The target is zebrafish leucine-rich repeat-containing protein 39 (lrrc39): MTGVTVCCGTVNSIKALWETRIKKTKDDLKKEKEQKDRRAVGRLTGAWEDRIILAKLKEKIVTEEGRVILRIEKEEWKTLPPALVQLSQIQEWQLHRIGLQRIPRFISSFQSLIVLDLSRNSVTEIPKEIGKLTRLRELLLSYNRVSYVPEELGCCENLEKLELAMNRDLDELPTQLSNLKKLSHLDLSMNQFTTIPDCVVNLPSLEWLDMGSNILETLPDNIHRMEKLHTLWLPRNELEYLPDNISRMKSLDTLVLSKNKLRDIPPLMEGMSNLRFVNFRDNPLTYDVTLPDLNEDVEEEENDREMFGREFMNFYIQEARKRGSQNFTSVLNVMLEGVSETA

The starting binder is a nanobody, numbered sequentially along its chain: EVQVVESGGGLVQPGGSLRLSCAASGFTFSRYSYAMAWYRQAPGNQHERVAIITSGGSTNYPDSVKGRFTISRDNAKNTGYLQMNSLKSEDTAVYYCAARYWGEGYRTEYDYWGQGTQVTVSS

Computed backbone of the complex, before any changes:
């Protein structure tokens, strides 16, 4: 290209200018580094950094309804700095979508904590120091990466709410969790539980349990020990049958069993007088039962919501009983006919 | 493209043993949250889950096989196993390996099924 000759002159001038700027930039960076090194020798670097980060943290403190809250949302804090300990009067941590990877061991210094909400982070473990938080009422760790719950969580004697939904490797709980005498709300949905752990069945105050979207195949025979449970969410599991003792859960108001593998409904569930909402949709029930006499316009949620699922349940039980009686009668008739023939 | 392939089925006498293998390809077991399960289906019956092992190593079995079947996995080989001991004629079925993977997000669960391997227990 003959145009290169003209461009070469221009290119050389630009190149020289660019090389001058690179050299100046390198010299400036070298000077800045040397100055920084001298300042570090003459200062207590840790104390200065602690003061700056503490000031940032104090800006995140709010007071609402008499509670001192640390609130950080959608701002990256993969770890929390030790300077935070100087604010140990905080009663709530509301730290959402900050990319937090660990609950710091210095959490034990926050003896005033009532609510620890770390939902939607990247927390992989709960430290044993959690057990020092005896005033803690709510621990919210849904949408994290927790795969292990320490036995020391059982020391949080005032804990009322525990949420561990969507911790996709979580598949067991420590037996000491049953020590949580005030725990009334437990969300274990979207995990890898294959059973309801015994420690959960033994929680004396549990009122609300969600274990939906797990890998449950059966429910424990002693499920009726959950005497205060009024809401049980179990959709999207692999349950094949319900234990007969489920009918002894007299406080149960809401039971969701959609998208399981249930083949039948225990007949004694007909007597569960507090059961107002029950959902058996998308289960392979043995009998194909339809409510053809049901007025479809009466099924509006406003009209009779508690009767919709319960009406189906009771009708199914009655139909199964009728068809079972027909089978029993047929077997008895064959037996009686056989005795007659041999006589 | 994730695939699971069963092997190890065959004919065995009552009281005998078989070891089924489930080879996975398309992902590394050690890097992903997943559960591995074995199901079986005899003619005229529904699928029955006979074993499951979680990413954390927890296992579960129905009473019909508890004590006789053992599920395991070797993450380095991307392979799961079902050790079947004290086999009975009732264990005759096609056995399927399934892997359930939980992806990022609230509703992403993926099931990968093999084509099945026949196990026949007969005298």
């Amino acid at each position: 290209m003959t145009g290169v000759t003209v461009c070469c002159g221009t290119v050389n001038s630009i190149k020289a200018l660019w090389e001058t700027r690179i050299k100046k930039t390198k010299d400036d960076l070298k000077k800045e580094k040397e100055q920084k090194d001298r300042r570090a020798v003459g200062r207590l670097t840790g104390a200065w950094e602690d003061r700056i980060i503490l000031a940032k943290l104090k800006e995140k403190i709010v007071t609402e309804e008499g509670r001192v809250i640390l609130r950080i949302e959608k701002e990256e804090w993969k770890t929390l700095p030790p300077a935070l300990v100087q604010l140990s009067q905080i009663q709530e941590w509301q730290l959402h979508r900050i990319g937090l990877q660990r609950i710091p061991r210095f959490i034990s210094s926050f003896q005033s904590l009532i609510v620890l909400d770390l939902s939607r982070n990247s927390v992989t473990e709960i430290p044993k120091e959690i057990g020092k938080l005896t005033r803690l009422r709510e621990l919210l760790l849904s949408y994290n990466r927790v795969s292990y719950v320490p036995e020391e969580l059982g020391c949080c004697e005032n804990l009322e709410k525990l949420e561990l939904a969507m911790n996709r490797d979580l598949d067991e709980l420590p037996t000491q969790l049953s020590n949580l005498k005030k725990l009334s709300h437990l969300d274990l949905s979207m995990n890898q539980f294959t059973t309801i752990p015994d420690c959960v069945v033994n929680l004396p105050s549990l009122e609300w349990l969600d274990m939906g979207s797990n890998i449950l195949e059966t429910l424990p025979d002693n499920i009726h020990r959950m005497e205060k449970l009024h809401t049980l969410w179990l959709p999207r599991n692999e349950l094949e049958y319900l234990p007969d003792n489920i009918s002894r859960m007299k406080s149960l108001d809401t039971l969701v069993l959609s998208k399981n593998k249930l083949r039948d409904i225990p007949p004694l569930m007909e007597g569960m007088s507090n059961l107002r909402f029950v959902n058996f949709r998308d289960n392979p029930l043995t009998y194909d039962v339809t409510l053809p006499d049901l007025n479809e316009d009466v099924e509006e949620e406003e009209n009779d919501r508690e009767m919709f699922g319960r009406e189906f349940m009771n009708f199914y039980i009655q139909e199964a009983r009728k068809r079972g009686s027909q089978n029993f009668t047929s077997v008895l008739n064959v037996m009686l006919e056989g005795v007659s023939e041999t006589a | 493209e994730v695939q699971v392939v069963e092997s190890g089925g065959g004919l065995v006498q009552p009281g005998g043993s078989l070891r089924l293998s489930c080879a996975a390809s398309g992902f590394t077991f050690s890097r992903y949250s997943y559960a591995m399960a074995w199901y079986r289906q005899a003619p005229g019956n529904q699928h029955e889950r006979v074993a499951i092992i979680t990413s954390g190593g927890s296992t579960n079995y129905p009473d019909s096989v508890k004590g006789r079947f053992t599920i395991s996995r070797d993450n380095a080989k991307n392979t799961g196993y079902l050790q079947m001991n004290s086999l009975k004629s009732e264990d005759t079925a096609v056995y399927y390996c399934a892997a359930r993977y939980w992806g990022e997000g609230y509703r992403t669960e993926y099931d990968y099924w093999g084509q099945g391997t026949q196990v026949t227990v007969s005298s």

All structures and outcomes here are computed predictions, with no experimental confirmation.

What's the likely effect of S30D+T108P? Likely a slight loss in binding, so the starting design remains the current lead. Binder position 30 has no steady partner as either serine or aspartate. Pro108, in CDR3, gains contact with the target's Ser213, but framework Gln46 loses contact with the target's Arg263, perhaps an unfavourable trade.

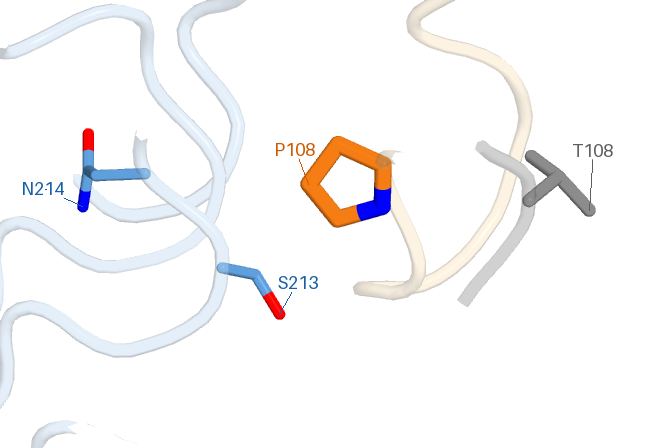
T108P near target Ser213 and Asn214, with the old binder laid onto the new pose, the old side chain gray, the new one orange and target residues blue. Only one of the repeated predictions is pictured each time, with dashes for its possible hydrogen bonds; the discussion ignores those that don't recur across predictions.

How does S33N+T108P affect recognition of the target? Predicted recognition suffers badly, and the mutant is dropped. In the current lead, Ser33 of CDR1 rests against the target's Arg168 and hydrogen-bonds to its Asp169. The larger asparagine may not fit there, but the mutant cannot be placed reliably on the target, so its contacts cannot confirm this.

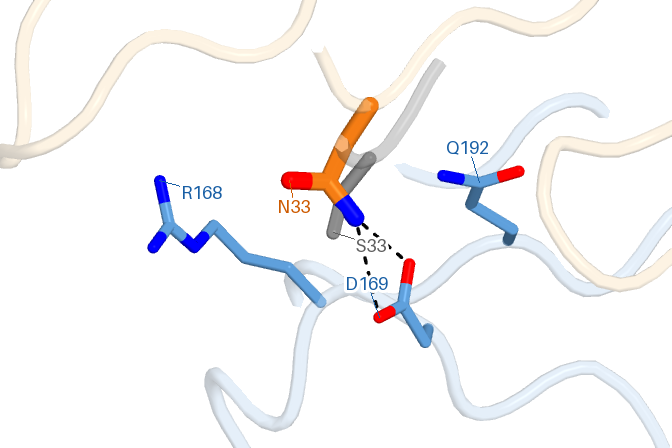
S33N beside target Arg168, Asp169 and Gln192.

How does A98V+T108P stack up against the current lead? Probably behind it in predicted binding, so it is set aside. Neither binder position holds a steady contact before or after. The binder's Trp102 gains a backbone hydrogen bond to the target's Arg168, which does not explain a decline.

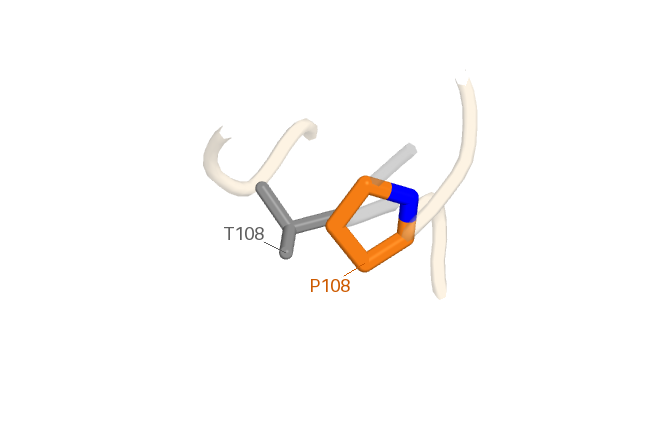
T108P, with no target residue close enough to draw.

What does I52V+T108P do to complex formation? Complex formation is predicted to be favoured, and this mutant becomes the current lead. In CDR2, Ile52 lies against the target's Thr194 and Ile215, whereas valine, a carbon smaller, keeps only Thr194. Pro108 finds no lasting partner. Valine might ease the fit and proline might stiffen CDR3, but neither can be credited alone.

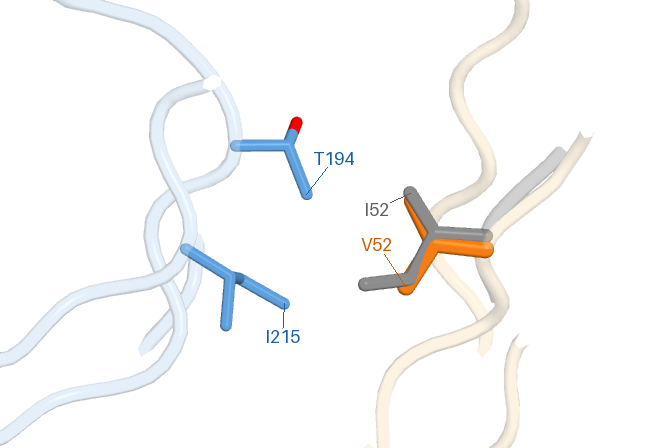
I52V beside target Thr194 and Ile215.

Does G56K+Y106G make this a better binder? Yes, it is predicted to, and both replacements are kept. The binder's Gly56 only grazes the target's Asp171. Lys56 reaches along the target's Asp169 and Asp171, forms salt bridges with Asp171 and Glu172, and hydrogen-bonds to the backbone of Ser147. A long, positive side chain suits this acidic loop and plausibly drives the gain. Binder position 106 has only glancing contacts either way, though removing its ring may also help.

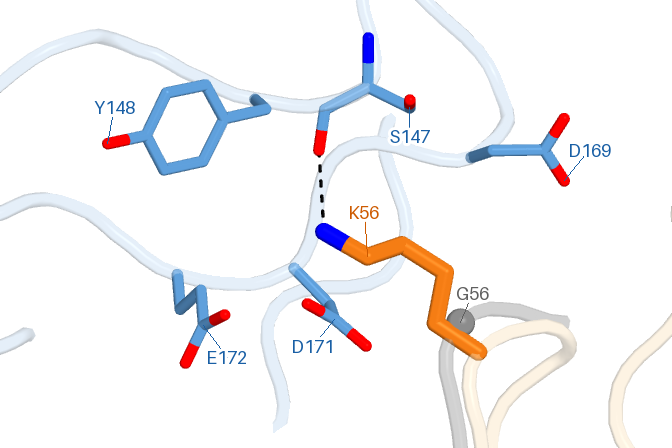
G56K among target Ser147, Asp169, Asp171 and Glu172.

What's the likely effect of V52I+K56S+G106Y? Likely a large loss in binding, so the current lead stands. The binder's Ser56 hydrogen-bonds to the target's Asp171 but has neither lysine's charge nor its reach, and the binder shifts position. Ile52 regains the target's Ile215 and Tyr106 meets its Met190, yet these nonpolar contacts apparently cannot make up for the lost salt bridges.

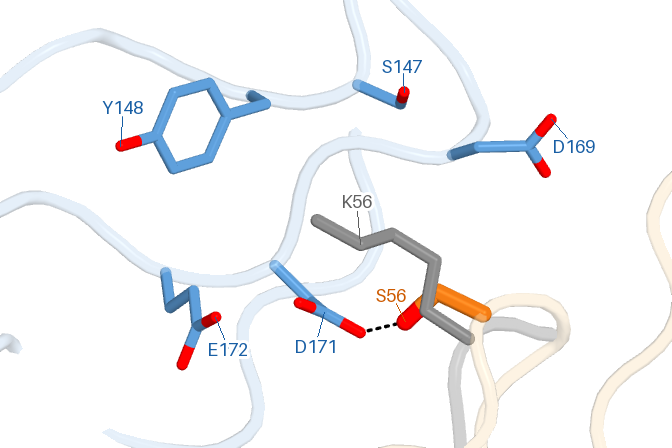
K56S among target Ser147, Asp169, Asp171 and Glu172.

How well does the binder recognise the target after Y32G+V52I? Predicted recognition looks essentially the same, and the mutant is not kept. Binder position 32 has no stable contact in either form, while Ile52 exchanges the target's Thr194 for Ile215. Both replacements could be neutral, or their effects could cancel.

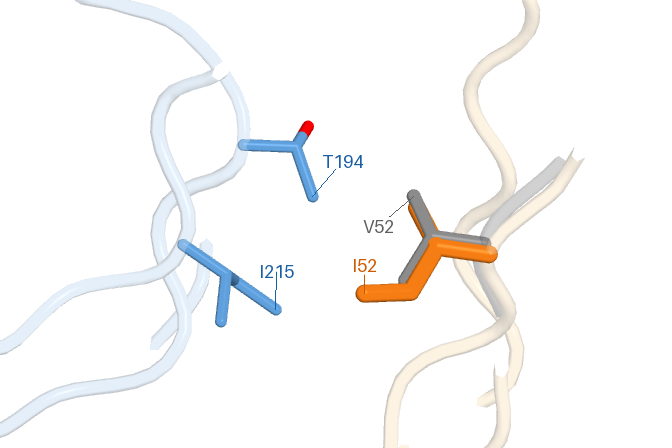
V52I beside target Thr194 and Ile215.

How does V52I+K56G+G106F compare with the current lead? It falls far behind in predicted binding and is discarded. The binder's Gly56 merely brushes the target's Asp171, Phe106 has no steady partner, and Ile52 moves from the target's Thr194 to Ile215. The pose changes, and a new salt bridge from binder Glu104 to target Arg168 does not rescue it. Losing Lys56 is again the likeliest cause, although both mutants that remove it also restore Ile52 and a ring at 106.

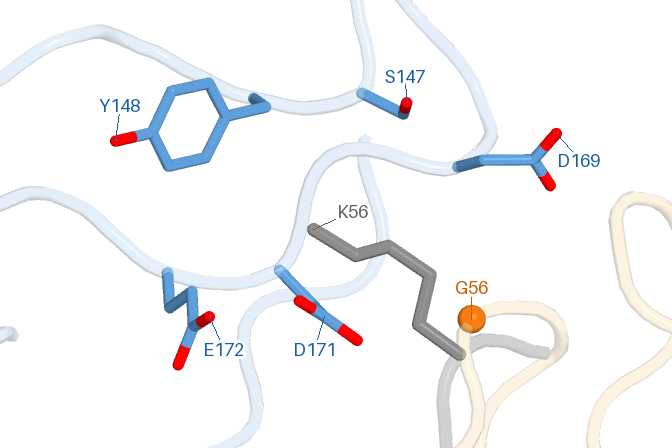
K56G among target Ser147, Asp169, Asp171 and Glu172.

What outcome would you predict for R31S+P62K? Complex formation is predicted to be slightly favoured, and the mutant becomes the current lead. Binder residue 31 hydrogen-bonds to the target's Arg168 through its backbone, so serine preserves that bond. In the framework, Pro62 hardly reaches the target's Glu217, whereas Lys62 forms salt bridges with Glu217 and Glu240. Matching another acidic patch with a positive charge probably accounts for the small gain.

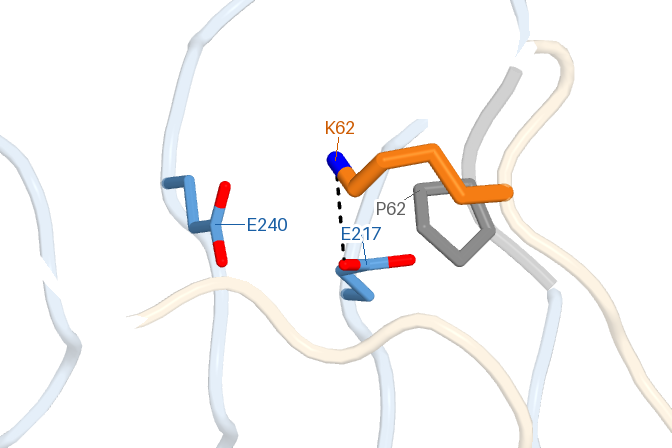
P62K beside target Glu217 and Glu240.

Does R107Y improve the binder? No, predicted binding is about the same, and Arg107 stays. Tyrosine lies against the target's Arg236, removing a close approach between positive charges, and CDR3 gains backbone hydrogen bonds to the target's Arg168. However, binder Ser33 loses its contacts with target Arg168 and Gln192, and binder Gln46 leaves target Arg263. The gains and losses may balance.

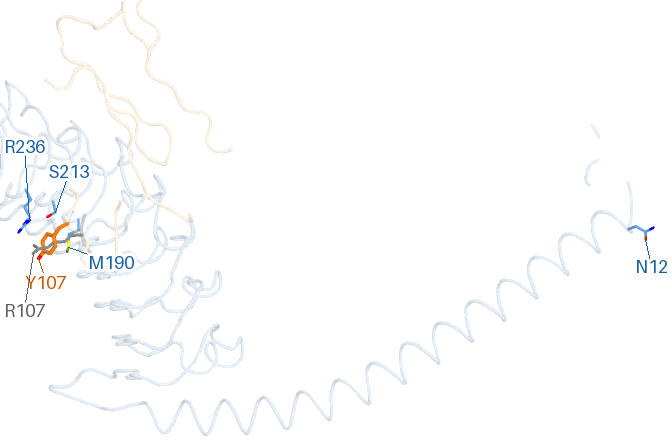
R107Y near target Met190, Ser213 and Arg236.

What's the likely effect of G105Y? Likely no real change in binding, so Gly105 is retained. Neither residue engages the target steadily from this CDR3 position. Elsewhere, the binder gains backbone hydrogen bonds to the target's Arg168 and Glu240, while Lys56 stops pressing against the target's Ser147, with no apparent net benefit.

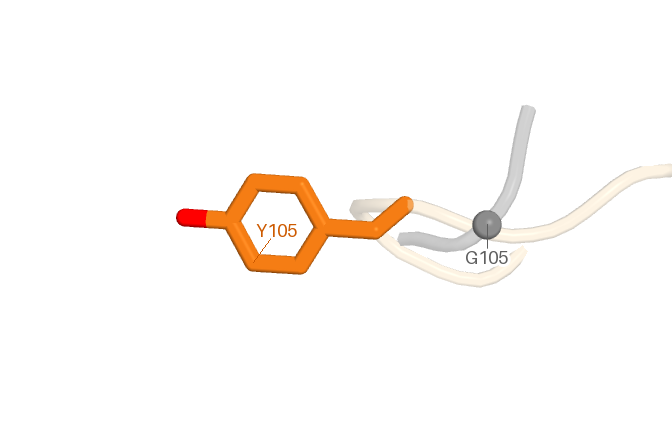
G105Y, with no target residue near enough to show.

How does Y32G alone affect recognition? Predicted recognition improves, and Gly32 joins the current lead. This CDR1 position has no steady target contact before or after, so the effect is presumably indirect. Binder Ser33 loses a hydrogen bond to target Gln192, but binder Arg107 no longer sits close to the like-charged target Arg236. Glycine may let the loops settle more comfortably.

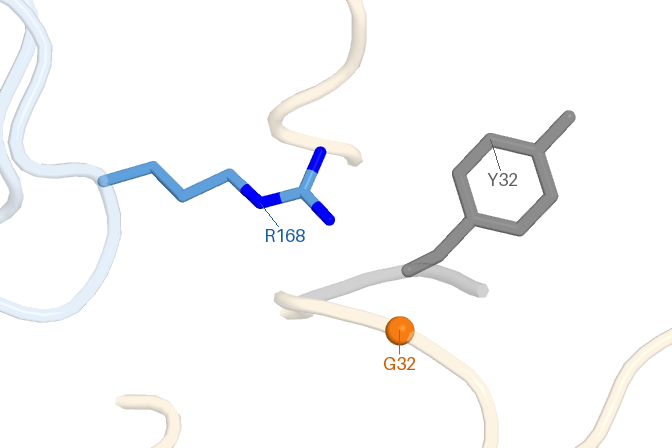
Y32G near target Arg168.

How does W102T+G106L stack up against the current lead? Behind it in predicted binding, so neither replacement is kept. The binder's Trp102 spreads its broad ring across the target's Arg168, Asn191, Gln192 and Ile215. Threonine offers only a hydrogen bond to the Arg168 backbone, and Leu106 loses glycine's faint contact with the target's Met166. The surface left uncovered at 102 is the more likely cause.

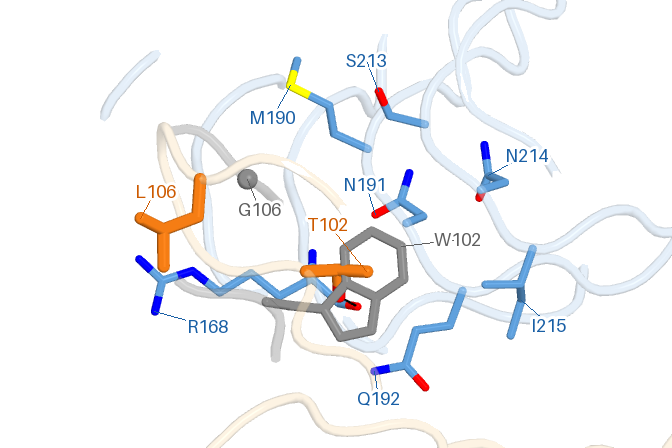
W102T+G106L near target Arg168, Asn191, Gln192 and Ile215.

What happens to complex formation with V52I+K62P+G106Y? It is predicted to be disfavoured, and the current lead stays. The binder's Pro62 gives up the salt bridges to the target's Glu217 and Glu240, and Ile52 trades the target's Thr194 for Ile215. Tyr106 settles against the target's Met166, Met190 and Ser213 and hydrogen-bonds to the Ser213 backbone. The lost charge pairing may outweigh these additions, or the ring may carry a cost of its own.

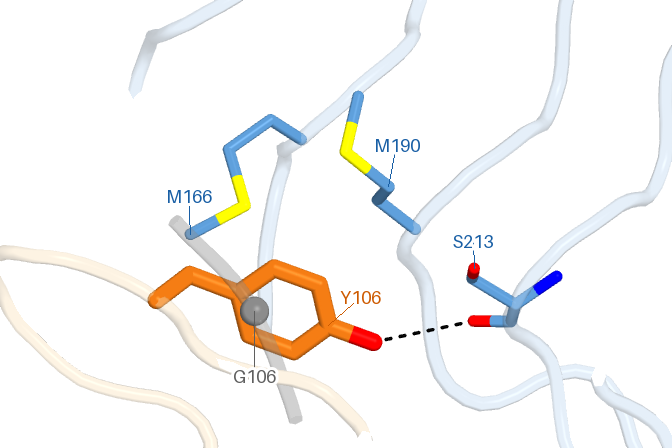
G106Y beside target Met166, Met190 and Ser213.

Does V52I+G105Y+R107Y make a better binder? No, it is predicted to be no different and is not adopted. Ile52 again contacts the target's Ile215 instead of Thr194. Tyr105 has no stable partner, and Tyr107 only skims the target's Met190, Ser213 and Arg236. Aromatic rings generally help when buried, and these seem to bury little.

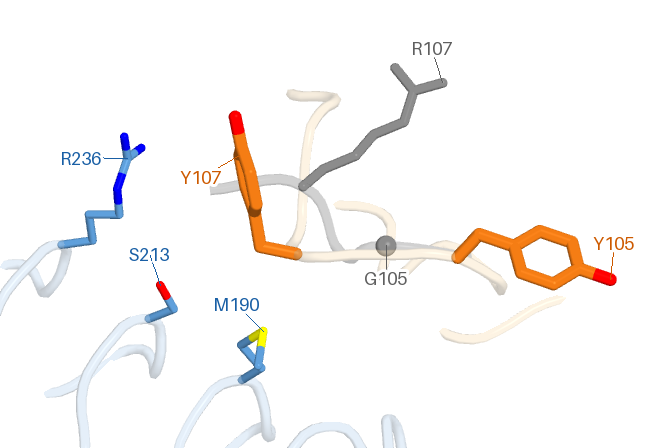
R107Y+G105Y near target Met190, Ser213 and Arg236, with the old binder laid onto the new pose.

What's the likely effect of W102Q+P108D? Likely no real change in binding, leaving the current lead in place. The binder's Gln102 lies against the target's Arg168, Met190 and Asn191 and hydrogen-bonds to the backbones of Asn191 and Ser213. Where Pro108 has no steady contact, Asp108 forms salt bridges with the target's Arg236 and Lys259. Glutamine may substitute adequately for tryptophan, or the new charge pairing may conceal a loss.

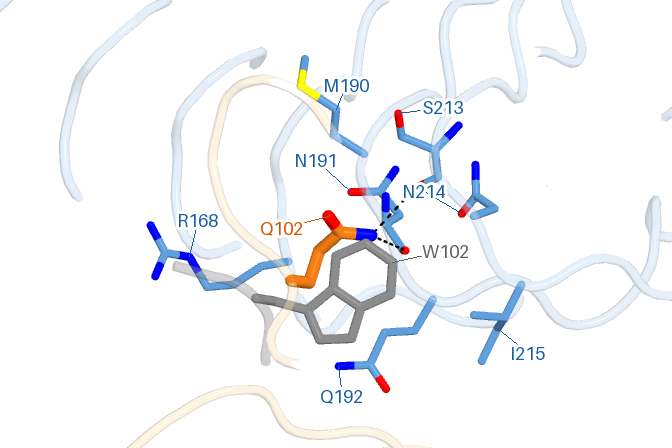
W102Q among target Arg168, Met190, Asn191 and Ser213.

How does V52I+G105Y+R107W affect recognition? Predicted recognition looks essentially unchanged, and the mutant is not kept. The binder shifts, with Ile52 meeting the target's Ile215 in place of Thr194. Tyr105 holds no steady contact and Trp107 only grazes the target's Met190, so the extra bulk appears to go unused.

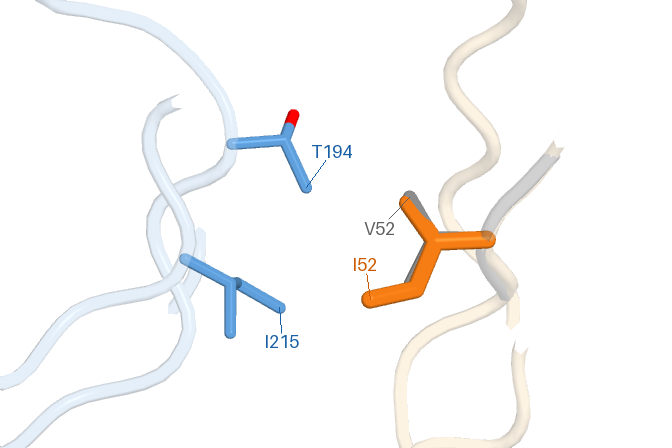
V52I beside target Thr194 and Ile215, with the old binder laid onto the new pose.

The best design overall carries R31S+Y32G+I52V+G56K+P62K+Y106G+T108P and is predicted to bind far better than the start: EVQVVESGGGLVQPGGSLRLSCAASGFTFSSGSYAMAWYRQAPGNQHERVAVITSKGSTNYKDSVKGRFTISRDNAKNTGYLQMNSLKSEDTAVYYCAARYWGEGGRPEYDYWGQGTQVTVSS

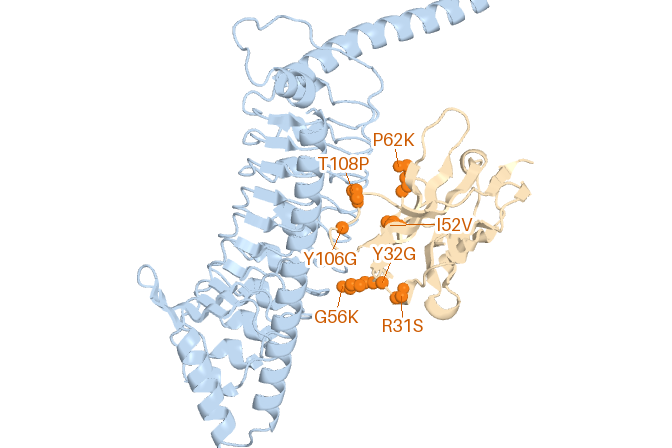
The final complex, with the target pale blue, the binder pale orange and the side chains that differ from the start as orange spheres.

Against this target, the predictions favour long, positive side chains facing its acidic loops: binder Lys56 at target Asp169 and Asp171, and, more modestly, binder Lys62 at target Glu217 and Glu240. Neither is tested alone, but every mutant that removes one fares worse. They also favour a side chain at binder position 102 that can span the target's Arg168 and Asn191, either tryptophan or, alongside Asp108, glutamine.

Small polar binder residues supply hydrogen bonds, with Ser33, Thr54, Ser55 and Ser58 engaging the target's patch of Asp169, Asp171 and Gln192. Framework Tyr39 and Arg49, never varied, hold the target's Glu238. Glycine is favoured over tyrosine at binder position 32 and is possibly helpful at 106, while valine has at most an uncertain edge over isoleucine at 52.

The predictions argue against removing either lysine and, less directly, against asparagine at 33 or threonine at 102. They offer no reward for aromatic rings at 105 or 107, and every mutant that puts a bulky side chain back at 106 falls behind, though always in company with other replacements.